Researcher: What is the target, and where does the binder sit?

Modeller: It is a PEP-utilizing enzyme from Proteus, or possibly one domain of it. The binder, a nanobody, sits on a patch of short helices and adjoining loops. All structures here are computer models, and every effect on binding is predicted from them rather than measured.

Researcher: The target sequence is: MPNSINTNEHQLKGLAGSAGIIEGEVYLVHGPENFAEFPQNAILVARTTNPAWTALFYRASGIITESGGPLSHGAVTARELGLPAIMGVRNVLNILKNGQRVKVDGQKGVIEILS

The starting nanobody is: QVQLVETGGGLVQAGGSLRLSCVASGGVSGINNVGWFRQAPGKERDFVAGIAIRNGATYYQDSVKGRFTISRDNAKNTVYLQMNSLKPEDTAVYYCKAYYLKDPPLGIQSPVWGRGTLVTVSS

In silico complex, binder last:
Amino acid sequence: MPNSINTNEHQLKGLAGSAGIIEGEVYLVHGPENFAEFPQNAILVARTTNPAWTALFYRASGIITESGGPLSHGAVTARELGLPAIMGVRNVLNILKNGQRVKVDGQKGVIEILS
Amino acid sequence: QVQLVETGGGLVQAGGSLRLSCVASGGVSGINNVGWFRQAPGKERDFVAGIAIRNGATYYQDSVKGRFTISRDNAKNTVYLQMNSLKPEDTAVYYCKAYYLKDPPLGIQSPVWGRGTLVTVSS
């Protein structure tokens, strides 16, 4: 569905941010208070990002955001670091939970929930 | 393809300084960012500092901000970490990591790690 971010209960869609395919565990970051406990190699899930968050990108294996598009800070930074990224996944912070495993396809803009 | 070699580690007294170097060789043209990480005994590797090769933008973990400076010399394919005001808690093996700009589906360029250089800060 062209205007829906959820095509079924195991798959989410957004806008392609940075190509690549990665599986990893979700970690939700709502703000700086979550930076210290962000796990190495986790999939970073946030509403948006800005330059103050770039240090987390070095630790992340993939990026998912609720807002933004291909020219957003999150997408540009992900491409700079070679990280798969999907932008604009509506309501993703309420759909995904810490510790869930997902497969991120940054070129297709598809998130597959694996567990 | 690309190889990273860290040098400059050693034993230094608290308050002292060291400069680490990360020299890249091989397929260097695709490297777009370099990060320094460290692994203290019994801990996981932790991010220290990063630099964007093209525009020079730098990023630091809070615990080292103001004491450590990451820099680059693109002509020498080298990234440096100047470590000042060293503390015993900075003792770790320091690794550099090269990040590649994402490229077409044939891009099998996973991030590449160096072998590490030991820094020991004595009290």

Numbering runs sequentially along each chain, not by an antibody scheme. How do the two meet?

Modeller: Largely around target Y58. Binder F37, F47, Y59 and Y99 gather around it, and the backbone of binder I51 hydrogen-bonds to it. In CDR1, N33 hydrogen-bonds to target Y58 and rests against both it and target L81, while N32 and N33 both bond to the backbone of target E80. CDR3 also reaches target A19, R79 and G82.

Researcher: Where does N33->S stand relative to the starting design in binding the target?

Modeller: Far behind, by prediction. Serine is shorter than asparagine and probably cannot bridge target Y58 and the E80 backbone as the amide does. This design yields no reliable pose, so its contacts are unknown. The start remains the working design.

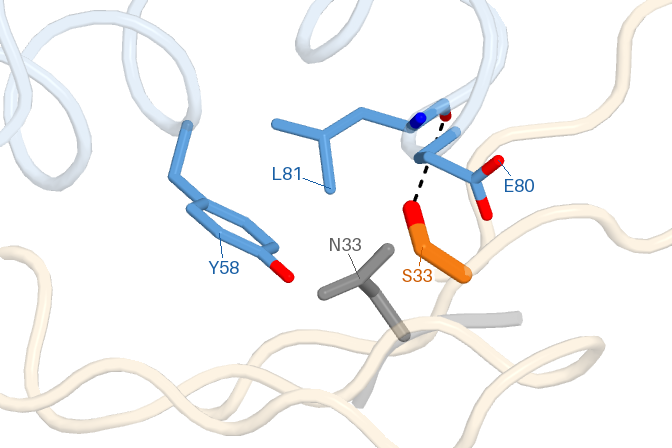
N33->S with target Y58, E80 and L81, showing the old side chain in gray, the new one in orange and target residues in blue. These views use one predicted model apiece and draw its polar contacts as dashes; a bond that most other predictions lack is treated as absent in the text.

Researcher: Explain what N33->A does to binding.

Modeller: It is predicted to impair binding, so N33 stays. Alanine only grazes target Y58 and L81, and its methyl group cannot make the asparagine's hydrogen bonds, which likely accounts for the loss.

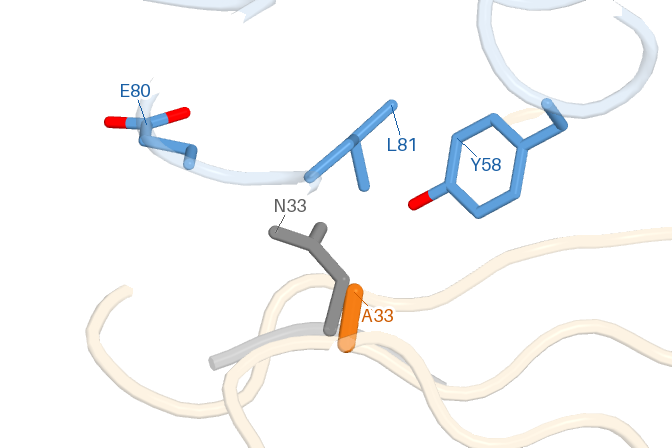
N33->A with target Y58, E80 and L81.

Researcher: Does N32->G make the nanobody a weaker binder?

Modeller: Yes, much weaker in the prediction, and the swap is dropped. The bond from this CDR1 position to the target E80 backbone disappears, and glycine finds no lasting contact. Binder N33 loses its own bond to that backbone too, although binder Y59 gains contact with target A55. Glycine may leave the loop too flexible to hold its neighbour in place.

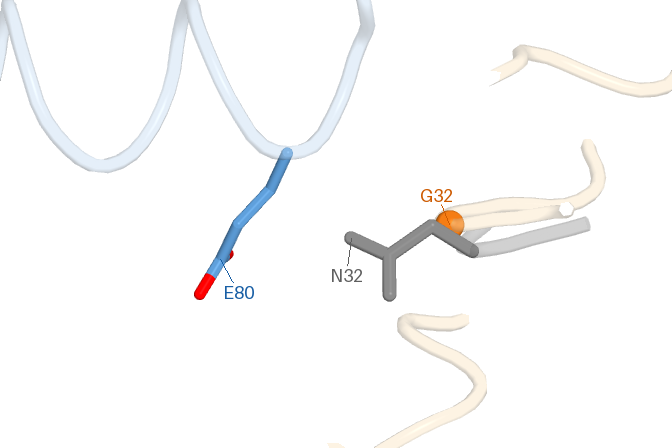
N32->G with target E80.

Researcher: Does R54->N, in CDR2, reduce affinity for the target?

Modeller: No, it leaves predicted affinity about as it is. Neither arginine nor asparagine keeps a contact with the target here, so the charge seems to matter little. The working design retains R54.

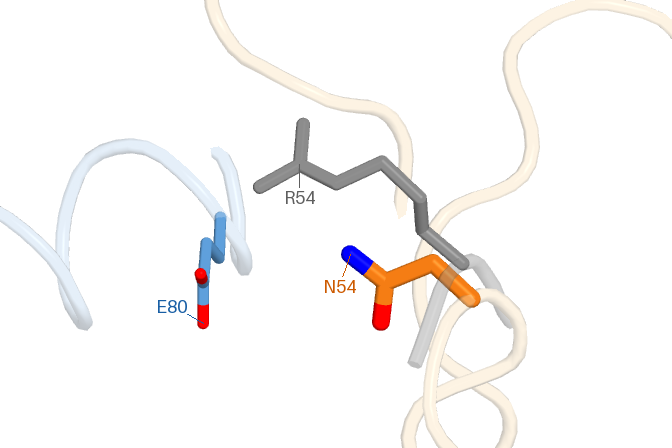
R54->N with target E80.

Researcher: Where does G50->R stand against the working design?

Modeller: Far behind in computed binding, so it is set aside. G50, in CDR2, just brushes target Y58. A long, charged side chain probably has no room so close to that ring, though the design gives no dependable pose to confirm it.

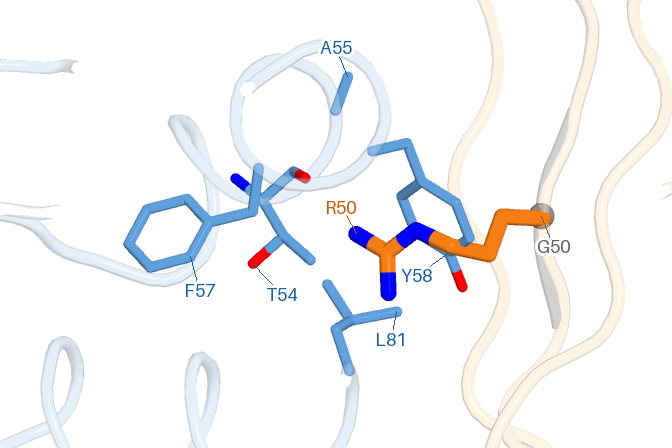
G50->R laid onto the earlier design's pose, with target T54, A55, F57, Y58 and L81.

Researcher: What does A57->S do to binding?

Modeller: It enhances predicted binding and joins the working design. Neither alanine nor serine at this CDR2 position touches the target consistently. Nearby binder Y59 gains contact with target A55, but that also happens with N32->G, so the contacts do not really explain the improvement.

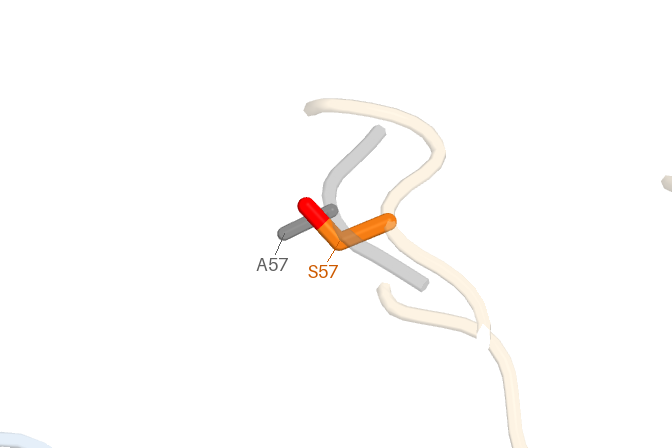
A57->S, with no target residue close enough to be drawn.

Researcher: With S57 in place, does N33->S make a weaker binder?

Modeller: Yes, it is again predicted to be far weaker, and N33 stays. Serine lies against target L81 and bonds to its backbone, but gives up the asparagine's links to target Y58 and E80. The nanobody shifts, breaking the bond from binder N32 to the target E80 backbone and the backbone pairing of binder Y100 with target G82. Together with the alanine result, this suggests the position needs asparagine's reach as well as its polarity.

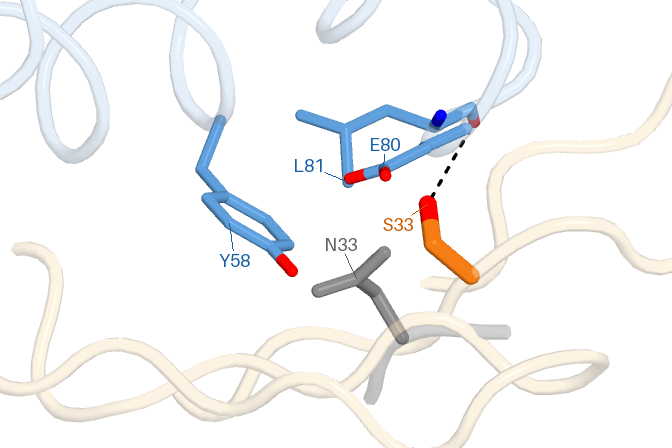
N33->S in the S57 design, with target Y58, E80 and L81.

Researcher: Does G50->Y reduce affinity?

Modeller: Yes, it sharply reduces predicted affinity, so G50 is kept. Glycine's light touch on target Y58 gives way to a complex that cannot be placed with confidence. An aromatic ring fares as arginine does, which points to bulk as the likely problem.

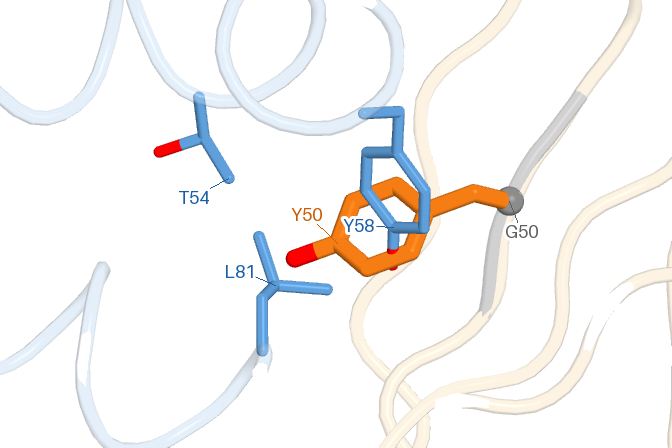
G50->Y laid onto the earlier design's pose, with target T54, Y58 and L81.

Researcher: How does P111->H compare with the working design?

Modeller: It is far ahead in predicted binding, and is carried forward with A57->S. Proline at this CDR3 position has no stable contact, whereas histidine lies against target N41 and hydrogen-bonds to it. Its ring can donate or accept a hydrogen bond, which suits an amide partner.

The pose also moves. Binder N32 and N33 release the target E80 backbone, and N33 loses its bond to target Y58. Instead, N32 meets target G82, N33 bonds to the target L81 backbone, and binder F37 meets target R59. The gain may owe something to this rearrangement as well as to the histidine's own contact.

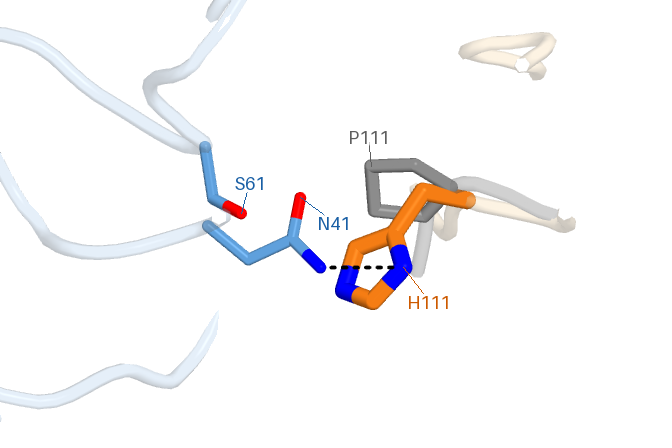
P111->H with target N41 and S61, the old binder laid onto the new pose.

Researcher: Explain the effect of I51->D on binding.

Modeller: Modelled binding is essentially unchanged, and I51 stays. This CDR2 residue bonds to target Y58 through its backbone, which aspartate does too. In the working design's new pose, binder A52 touches target E80, and binder N55 and S57 hydrogen-bond to it. The swap removes those interactions, and the contacts do not show why that costs so little.

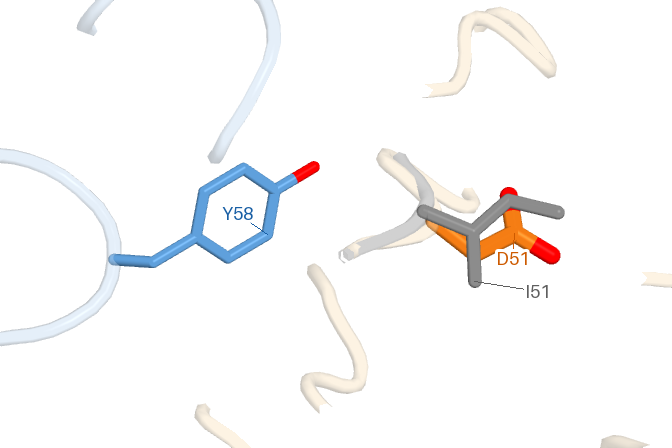
I51->D with target Y58.

Researcher: Does S57->E weaken the binder?

Modeller: Yes, greatly, according to the prediction, so S57 remains. Serine's hydrogen bond to target E80 is lost, and glutamate only skims target P51 and H73. The pose shifts: binder N32 moves from target G82 to E80, while binder N33 trades its packing against target Y58 and its L81 backbone bond for hydrogen bonds to Y58 and E80. Repulsion between the new glutamate and target E80 is a plausible cause.

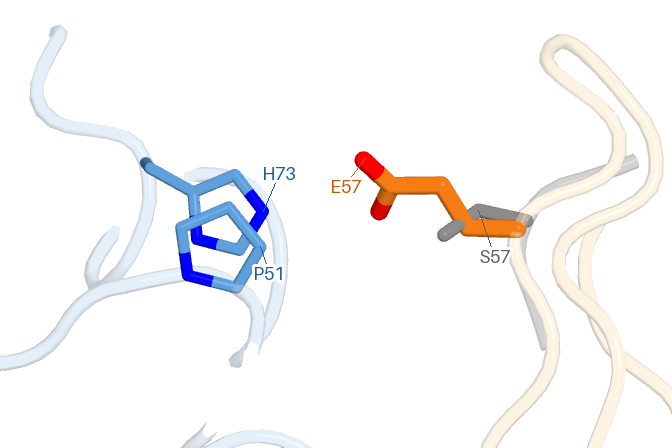
S57->E with target P51 and H73, the old binder laid onto the new pose.

Researcher: Does S57->D lower affinity?

Modeller: Yes, computed affinity falls steeply, and the swap is discarded. Aspartate loses the bond to target E80 and holds on to nothing else. As the nanobody shifts, binder N32 leaves target G82, and N33 loses its packing against target Y58 and its L81 backbone bond. New contacts, including a salt bridge from binder D46 to target R59, do not compensate. Both acids do poorly despite their different lengths, which suggests charge is the trouble.

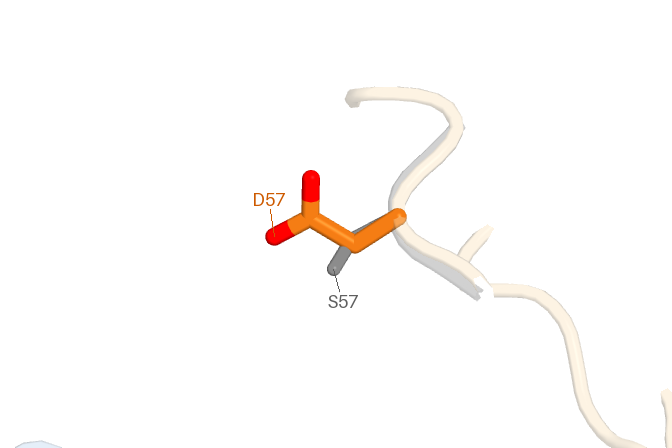
S57->D, the old binder laid onto the new pose, with no target residue close enough to be drawn.

Researcher: Where does N55->S stand relative to the working design?

Modeller: About level in predicted binding. Asparagine at this CDR2 position both leans on target E80 and hydrogen-bonds to it. Serine keeps only the hydrogen bond, so a small neutral donor appears sufficient. The working design keeps N55.

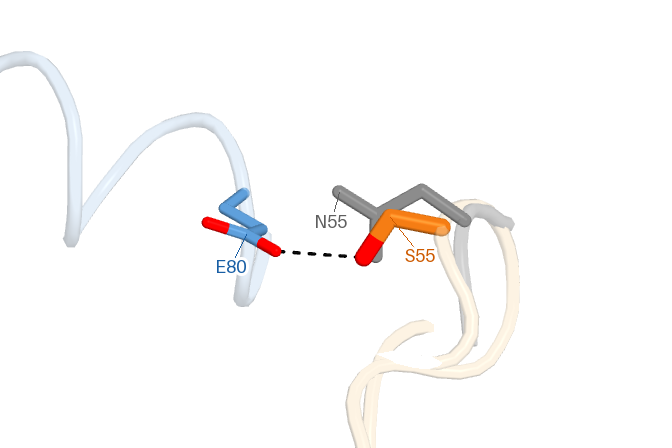
N55->S with target E80.

Researcher: What does N55->D do to binding?

Modeller: It severely impairs predicted binding and is not kept. Aspartate has nearly asparagine's shape, but replaces the donor group with a negative charge, and the contact with target E80 vanishes. The pose shifts, with the same CDR1 losses as for S57->D and the same new salt bridge from binder D46 to target R59. Since serine is tolerated here, repulsion from target E80 is the likely reason.

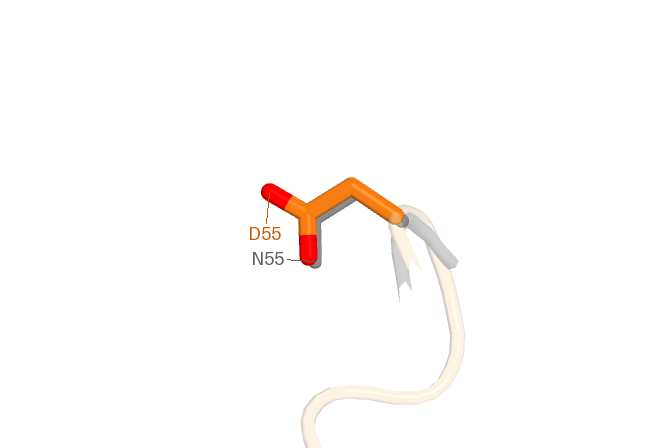
N55->D, the old binder laid onto the new pose, with no target residue close enough to be drawn.

Researcher: Does S110->K make it a weaker binder?

Modeller: Yes, it is expected to be weaker, so S110 stays. Serine in CDR3 sits at the edge of target I22, while lysine finds no steady partner. Over in CDR2, A52 and N55 stop pressing against target E80, and S57 loses its bond to it. The effect may be indirect, but I51->D tolerates similar losses, so these contacts are not a full explanation.

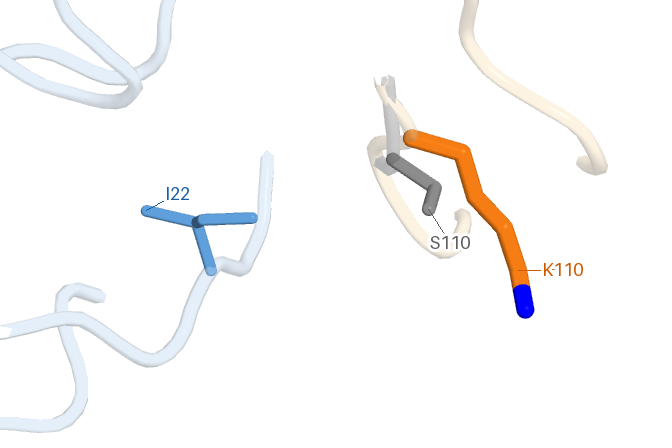
S110->K with target I22.

Researcher: Does Y99->R reduce affinity for the target?

Modeller: No, it raises predicted affinity and enters the working design. Before the swap, this CDR3 tyrosine bonds to the target S61 backbone and lies against target S61, G82, L83 and P84. Arginine stays against S61 and hydrogen-bonds to target N41. Binder N32 gains a bond to the target G82 backbone, and binder K97 gains one to target Q40, which loses its bond to the backbone of binder R45. A long, flexible donor may suit this amide-bearing loop better than a ring does.

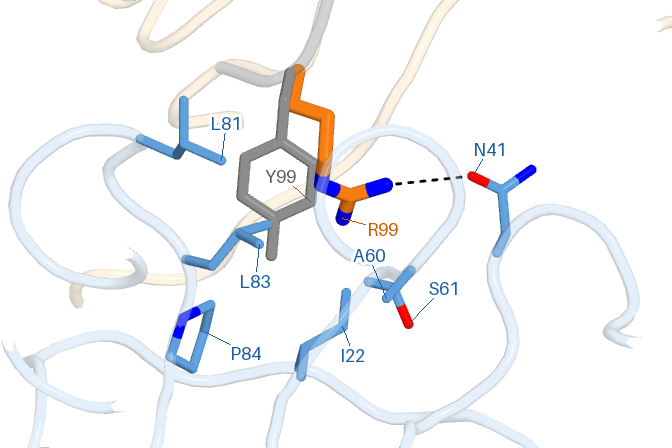
Y99->R with target I22, N41, A60, S61, L81, L83 and P84.

Researcher: Which design is best overall?

Modeller: A57->S + P111->H + Y99->R. It is predicted to bind far better than the start, and its interface is modelled with confidence.

Its sequence is: QVQLVETGGGLVQAGGSLRLSCVASGGVSGINNVGWFRQAPGKERDFVAGIAIRNGSTYYQDSVKGRFTISRDNAKNTVYLQMNSLKPEDTAVYYCKARYLKDPPLGIQSHVWGRGTLVTVSS

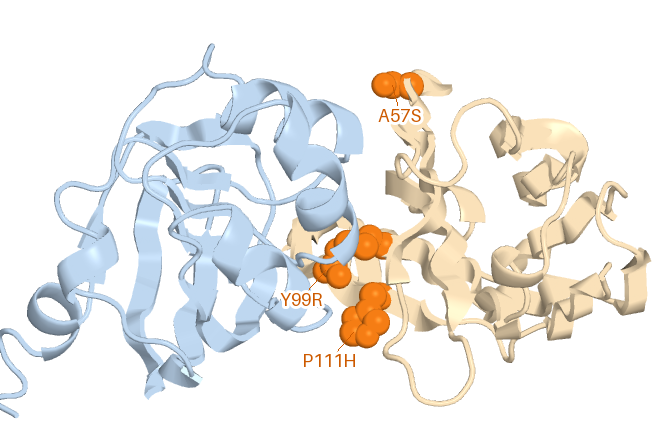
The whole final complex, with the target in pale blue, the binder in pale orange and the side chains that differ from the start as orange spheres.

Researcher: What does this target want from a binder?

Modeller: In the predicted complex, binder aromatics F37, F47 and Y59 cover the target helix bearing T54, A55, Y58 and R59. Binder G107 and Q109 pair with the backbone of target I21, and binder K97 and W113 meet target Q40. No swap tests those positions, so their roles rest on the structure alone.

The predictions favor hydrogen-bonding side chains facing target N41, namely histidine at binder 111 and arginine at 99. They favor keeping asparagines at binder 32 and 33, against target G82, L81 and Y58, and glycine at binder 50. Near target E80, they favor small neutral donors: serine at binder 57, and asparagine or serine at 55. They argue against shortening either CDR1 asparagine, adding bulk at binder 50, placing lysine at 110, or putting a negative charge at 55 or 57.